Scientist: The target is a eukaryotic protein with a UBC core domain, the fold of ubiquitin-conjugating enzymes. Its sequence is: MSGAIVIPRNFKLLEELEASEKGTGDMSVSMGLVDSDDIFLTEWNGSILGPPGTIYDSRLYELRISCGPDYPAVPPVVRFVSKINLSSVNASNGSVDRSLPALANWNRSSTIESVLVGLRQAMNSPQNRRLAQPPEGTMF

The starting 76-residue minibinder is: SKAERVLKEALETLSEEDLEEFAEAAERKIELVYKRFFKKGKLKSEKKRLELMKVTFEEIIEMLEIMIEQKKREQQ

Predicted starting complex, target first:
Amino acid sequence: MSGAIVIPRNFKLLEELEASEKGTGDMSVSMGLVDSDDIFLTEWNGSILGPPGTIYDSRLYELRISCGPDYPAVPPVVRFVSKINLSSVNASNGSVDRSLPALANWNRSSTIESVLVGLRQAMNSPQNRRLAQPPEGTMF
Amino acid sequence: SKAERVLKEALETLSEEDLEEFAEAAERKIELVYKRFFKKGKLKSEKKRLELMKVTFEEIIEMLEIMIEQKKREQQ
């Protein structure tokens, strides 16, 4: 086989979970299973540390991520639990819109981490970095 | 059984190098499942353990099916 072996859904998510727990990814984001006995690895918690020099600075944003049965052919469904004012995020319920570049350009090699990193990159963009925010610690 | 048919087709289609690559990949994935859910009795429910074993086996067969299909496309 001259190319990489295509890894099925559960095995891919297990690799993502192991990488997140071993600290081999971006230290400014984290993720883990909601329930440790979730054998289909469907429901995840995520967190993003707001970038320095932005209005998000030093705030920890909590998210919920759901990976459906067709992951990774289909991107995960992502929503903020912590209230946030950010482009591509619904101001009423925290859902993350497919217009986010990490979701718009989703492919089979994309990961939960890539979406979290993409959201953190959006926080640092000129259009977002000074947007007035809801009170820290409030939730949708 | 589906597994028997897929294995027979793999032996007819894949090289020894392909089969070795598959075996190494499958072993690594099985180890991840073991470490996460079975080591030290982490997954307590027998029903969930059995279901996980079934899903793990099905995904291993799926890996092999995809390798077979890719090899066939390369030969065409």

Where does it sit?

Colleague: Against the target's N-terminal tail, the helix carrying Phe11 and Leu14, and the loop around Ile39. Every structure and binding effect here comes from computation rather than experiment.

Scientist: Substituted residues are always the binder's, and their partners the target's. Round one makes Leu32→Lys, Glu51→Met and Ile60→Leu. Leu32 touches target Leu14, Glu15 and Glu18; Glu51 touches Ile39 and Phe40; Ile60 touches Phe11. Tighter, looser or the same?

Colleague: Predicted looser, so the start remains the running best. Positions 51 and 60 keep their partners, while Lys32 trades its packing for a salt bridge to Glu18, probably a poor exchange.

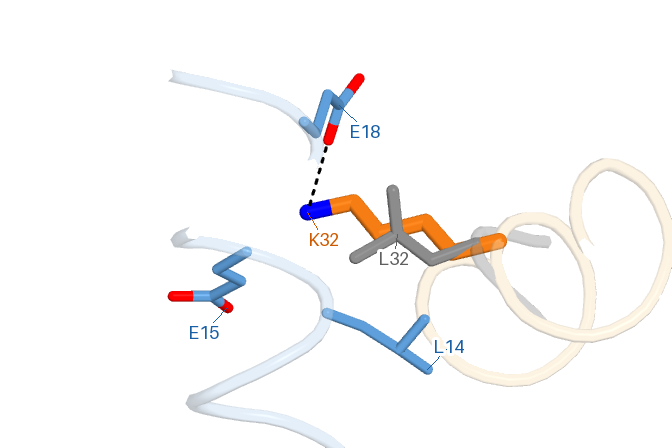
Leu32→Lys beside target Leu14, Glu15 and Glu18, with the old side chain gray, the new orange and target residues blue. The close-ups each come from a single predicted structure, whose polar contacts are dashed; the description keeps to bonds found in a majority of the models.

Scientist: Next come Ala25→Phe, Leu52→Arg and Glu59→Arg. Ala25 grazes Ile5, Leu52 touches Ile39, and Glu59 lies against Pro8 and hydrogen-bonds to the Asn10 and Phe11 backbone. Is binding preserved, improved or reduced?

Colleague: Greatly reduced in the prediction. No reliable pose emerges, so contacts cannot explain it.

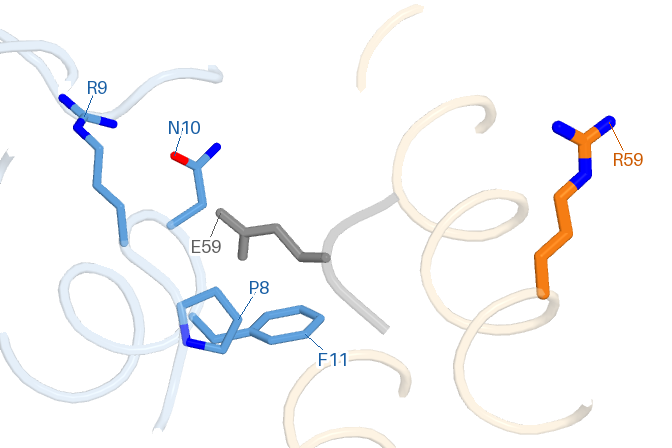
Glu59→Arg, laid onto the earlier pose, near target Pro8, Asn10 and Phe11.

Scientist: Leu52→Val and Val55→Ile replace residues that touch Ile39 and Phe40 respectively. Would they leave this binder worse at holding the target, or better?

Colleague: Better, as modelled, and both enter the running best. Val52 keeps Ile39, while Ile55 reaches Asn10 as well as Phe40. The reshaped hydrophobic pair may fit the loop more closely.

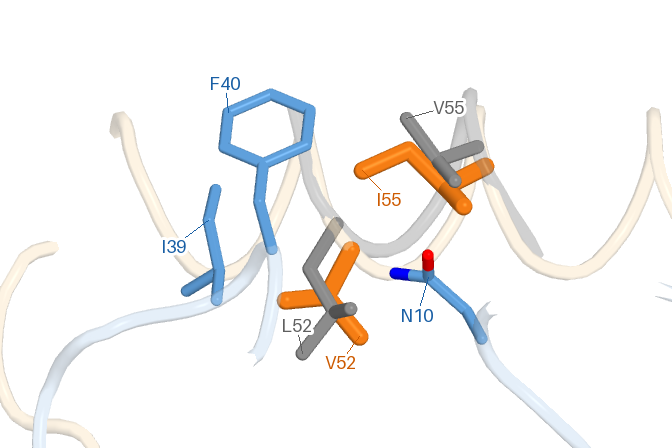
Val55→Ile and Leu52→Val with target Asn10, Ile39 and Phe40.

Scientist: Say we introduce Glu21→Gly, Arg36→Met and Glu59→Met. Binder Glu21 touches Ile5, and Glu59 has its backbone bonds. Arg36 rests on Leu14 and Leu17, pairs with target Glu21 and bonds to Ser36's backbone. Gain, loss or no real change?

Colleague: A large predicted loss. Gly21 loses contact, and the methionines pack without those polar bonds. Losing several anchors together is a likely cause.

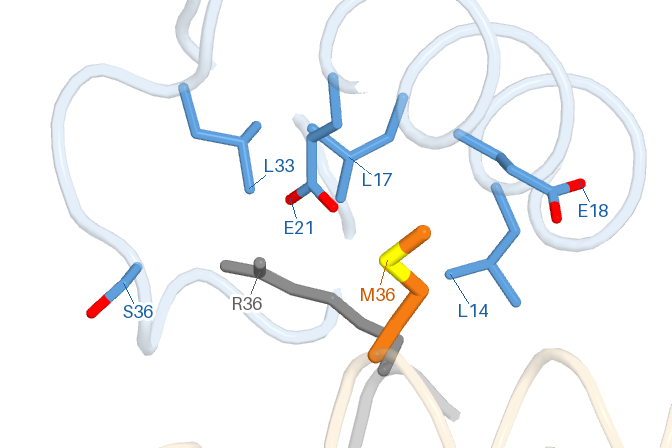
Arg36→Met near target Leu14, Leu17, Glu21 and Ser36.

Scientist: Your verdict on Asp18→Asn, Glu21→Met and Glu74→Leu? Only Glu21 has a steady partner, Ile5.

Colleague: About the same predicted binding, so none is kept. Met21 merely brushes Ser2 and Ile5, suggesting the old contact adds little.

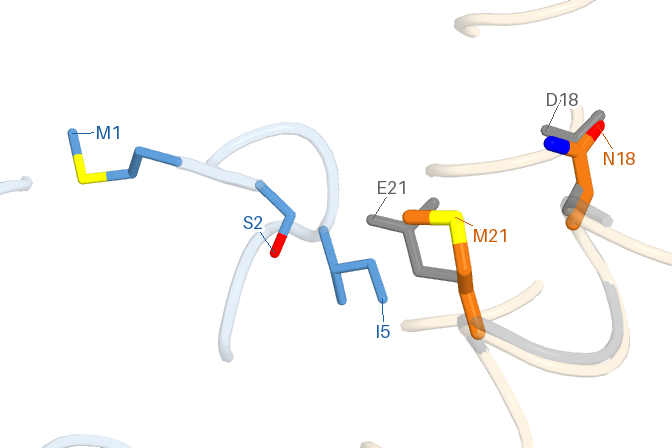
Glu21→Met and Asp18→Asn beside target Met1, Ser2 and Ile5.

Scientist: Is binding preserved, improved or reduced after Glu24→Lys and Arg36→Gln? Glu24 has no partner; Arg36 spans the target's helix and Ser36.

Colleague: Computed to be preserved, and the running best stays. Gln36 retains Leu14, Leu17 and the Ser36 bond, so the salt bridge to target Glu21 looks dispensable.

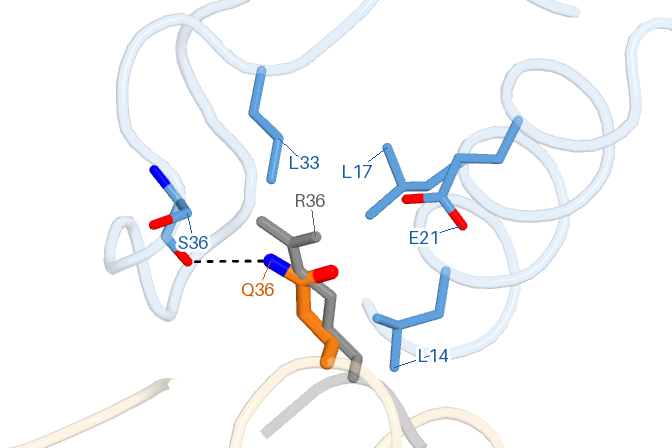
Arg36→Gln near target Leu14, Leu17, Glu21 and Ser36.

Scientist: Consider Lys29→Gly, Met67→Pro and Glu74→Ala. Lys29 meets Ile7 and Phe11 and pairs with Glu15, Met67 touches Ile5, and Glu74 is free. Better or worse?

Colleague: Predicted better, and all three join the running best. Gly29 just skims Phe11, Pro67 rests on Ala4, and binder Glu17 and Glu21 gain hydrogen bonds to target Ser2. Less bulk may let the tail settle, though no single substitution can take credit.

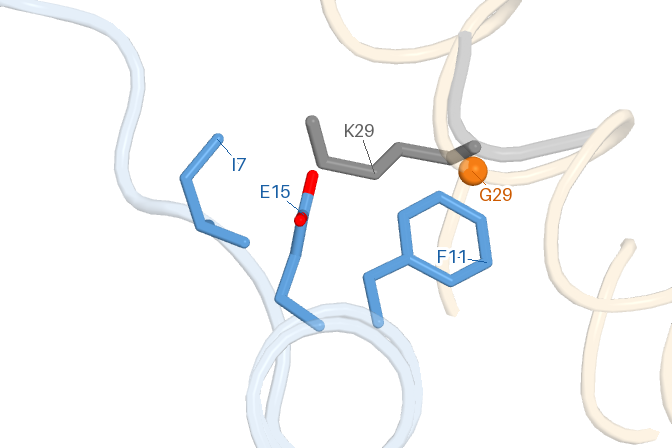
Lys29→Gly with target Ile7, Phe11 and Glu15.

Scientist: Suppose we add Leu32→Asn and Lys48→Tyr. Leu32 covers Leu14, Glu15 and Glu18; Lys48 touches Ile39 and bonds to Asp37's backbone. Gain, loss or neither?

Colleague: A predicted loss. Asn32 keeps only Leu14 and Tyr48 only Ile39, so thinner packing or the missing bond could be responsible.

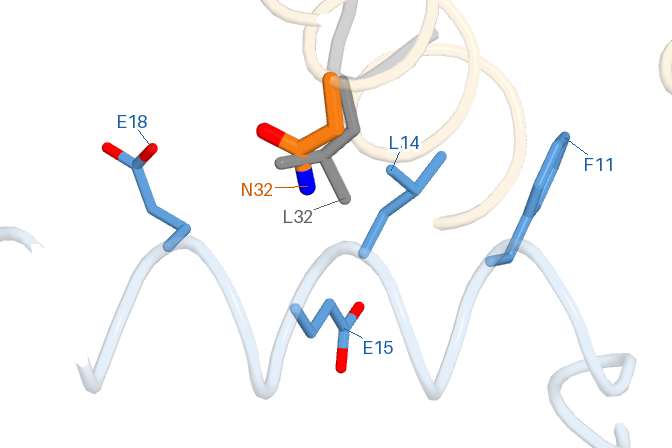
Leu32→Asn beside target Leu14, Glu15 and Glu18.

Scientist: Now Glu51→Gln, against Ile39, and Glu59→Tyr, which replaces the partner of the Asn10 and Phe11 backbone. Tighter, looser or the same?

Colleague: The same, as modelled; neither carries forward. Gln51 keeps Ile39. Tyr59 loses the backbone bonds but covers Pro8, Asn10 and Phe11 and hydrogen-bonds to Asn10, which may compensate.

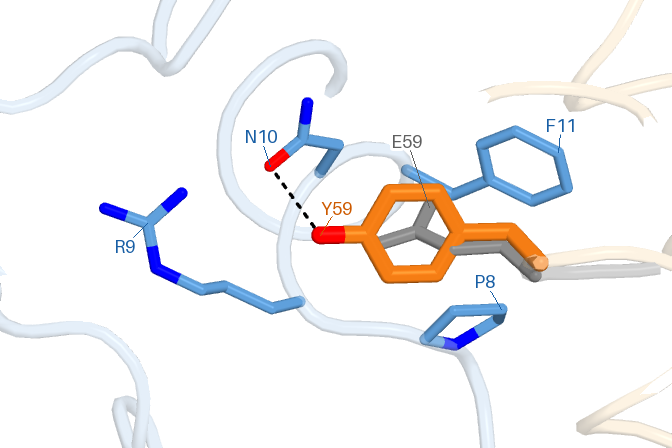
Glu59→Tyr with target Pro8, Asn10 and Phe11.

Scientist: How does binding fare with Phe22→Gln and Lys48→Tyr? Phe22 touches Ile5, and Lys48 holds Asp37 and Ile39.

Colleague: It is predicted to fall. Tyr48 keeps both partners, and Gln22 keeps Ile5 while bonding to Ala4's backbone. However, binder Glu17 and Glu21 lose their Ser2 bonds, so a disturbed tail may contribute.

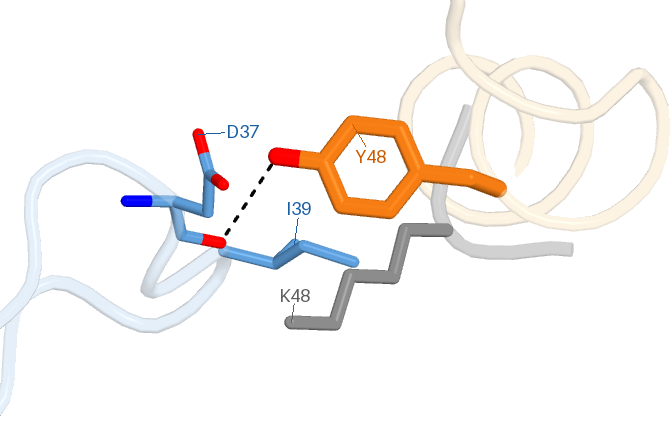
Lys48→Tyr beside target Asp37 and Ile39.

Scientist: Would Asp18→Glu, Glu21→Ile and Lys35→Glu help or hurt? Asp18 bonds to Ser2, Glu21 to Ser2 and Gly3, and Lys35 pairs with target Glu18.

Colleague: Neither, by prediction, and the running best stands. Those bonds go, while Ile21 still touches Ile5. Such polar contacts may be worth little because water competes for them.

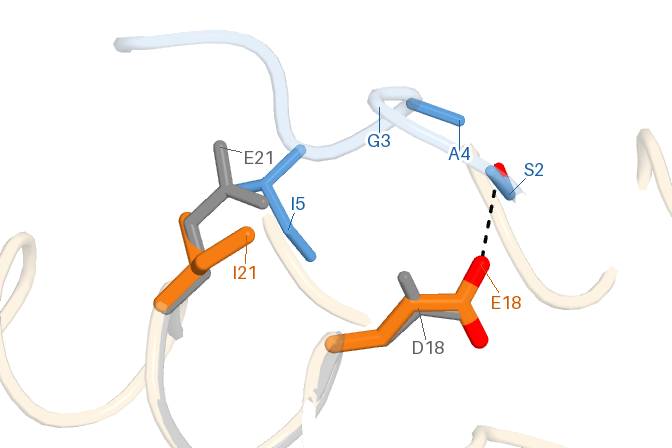
Glu21→Ile and Asp18→Glu along target Ser2 to Ile5.

Scientist: Say we make Leu32→Arg, Lys48→Tyr and Met63→Phe. Leu32 sits on the target's helix, Lys48 on its loop, and Met63 on Ile5, Pro8 and Phe11. Gain, loss or no change?

Colleague: A large computed loss. Arg32 pairs with Glu18 and Tyr48 keeps its partners. Phe63 lies along Ile5 to Pro8 but leaves Phe11, and bonds to target Ser2 and Gly3 vanish. The ring may displace the tail, though its effect is not isolated.

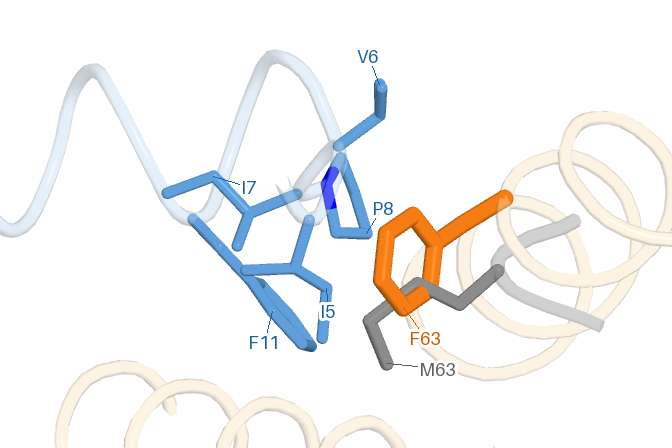
Met63→Phe with target Ile5 to Pro8 and Phe11.

Scientist: Your verdict on Glu21→Phe, Ala26→Met and Phe37→Leu? Glu21 holds the tail, Ala26 grazes Phe11, and Phe37 touches Ile39.

Colleague: Predicted far looser, without a dependable pose. Crowding is conceivable, but there are no contacts to confirm it.

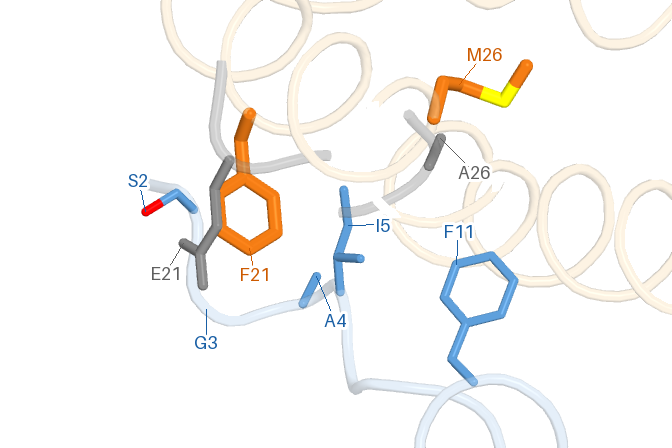
Glu21→Phe and Ala26→Met near target Ser2 to Ile5 and Phe11.

Scientist: Is binding preserved, improved or reduced with Glu21→Ile, at the tail, and Ile55→Tyr, against Phe40?

Colleague: Preserved in the model; neither is kept. Ile21 retains only Ile5, while Tyr55 adds Asn10 and Ile39, including a bond to Ile39's backbone. Position 55 apparently has room for a ring.

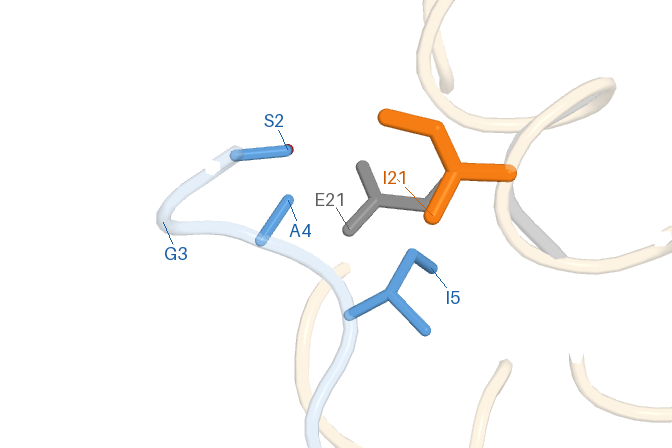
Glu21→Ile along target Ser2 to Ile5.

Scientist: Take Glu17→Ile, Leu43→Val and Glu59→Gln. Glu17 bonds to Met1 and Ser2, Leu43 touches Asp37 and Ile39, and Glu59 bonds to Asn10 and Phe11. Better or worse?

Colleague: Predicted worse. Ile17 loses contact, Val43 hardly reaches Asp37, and Gln59 packs without the backbone bonds. A carboxylate probably suits the exposed amides at the start of the target's helix better, though any of the three could contribute.

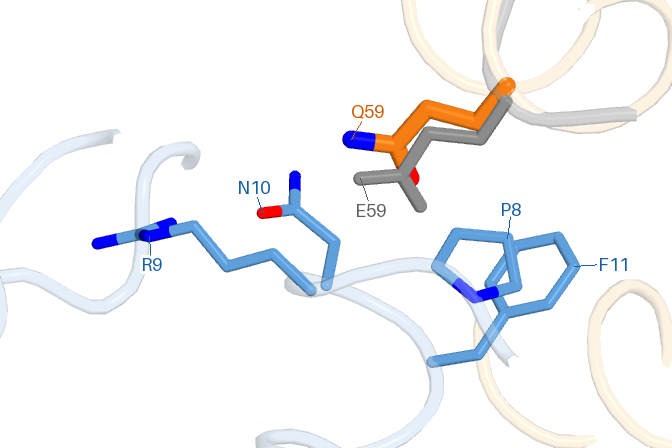
Glu59→Gln beside target Pro8, Asn10 and Phe11.

Scientist: Imagine Leu19→Lys, Lys40→Asp and Pro67→Met. Only Pro67 has a partner, Ala4. Gain, loss or neither?

Colleague: No real change is expected, and the running best stays. Met67 lightly touches Ile5, so proline seems unnecessary there.

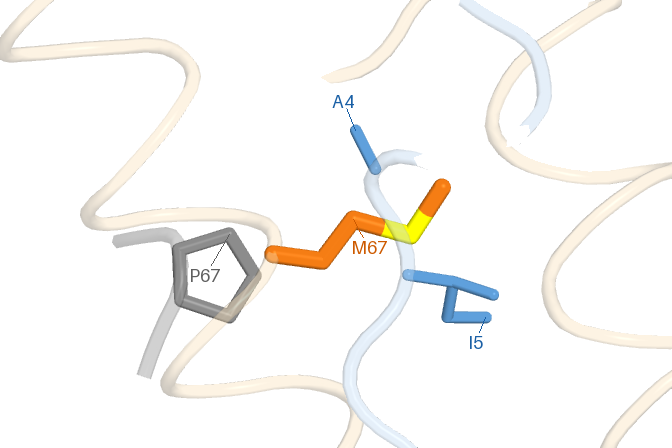
Pro67→Met with target Ala4 and Ile5.

Scientist: And Glu17→Lys, Ala25→Lys and Arg36→Lys? Glu17 holds Met1 and Ser2; Ala25 skims Ile5, Ile7 and Phe11; Arg36 meets Leu14, Leu17 and Ser36. Tighter, looser or the same?

Colleague: Predicted the same, so none is kept. Lys36 retains those partners. Lys17 releases the tail, perhaps offset by Lys25 lying against Ile5 and Ile7 and bonding to Ile5's backbone.

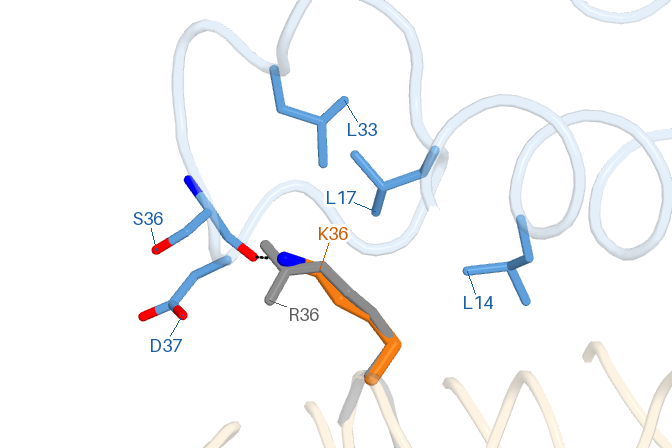
Arg36→Lys near target Leu14, Leu17 and Ser36.

Scientist: Which design is best overall?

Colleague: The one carrying Lys29→Gly, Leu52→Val, Val55→Ile, Met67→Pro and Glu74→Ala, predicted to bind far better than the start, with a confidently modelled interface: SKAERVLKEALETLSEEDLEEFAEAAERGIELVYKRFFKKGKLKSEKKRLEVMKITFEEIIEMLEIPIEQKKRAQQ

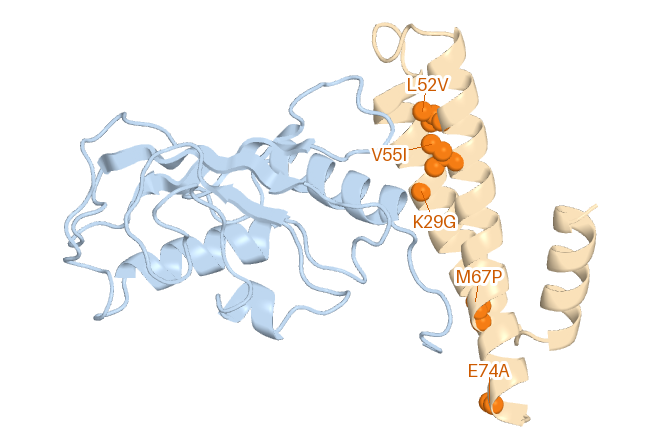
The final complex, with the target pale blue, the binder pale orange and side chains that differ from the start as orange spheres.

Scientist: What does this target want from a binder?

Colleague: The predictions favor a largely hydrophobic face: binder Leu32 against target Leu14; Val33, Thr56, Ile60 and Met63 around target Phe11; and Phe37, Leu43, Val52 and Ile55 over target Ile39 and Phe40. They also favor hydrogen bonds to the target's backbone from binder Glu59, Lys48 and position 36, where arginine, lysine or glutamine serves. Tyrosine is tolerated at 55 and 59, and glycine at 29 belongs to a favorable combination. Bonds to the tail's tip appear individually expendable.

The predictions disfavor designs with polar or charged residues at 32, tyrosine at 48, phenylalanine at 21 or 63, or arginine, methionine or glutamine at 59. Each of those comes with other substitutions, so the blame on any one remains an inference.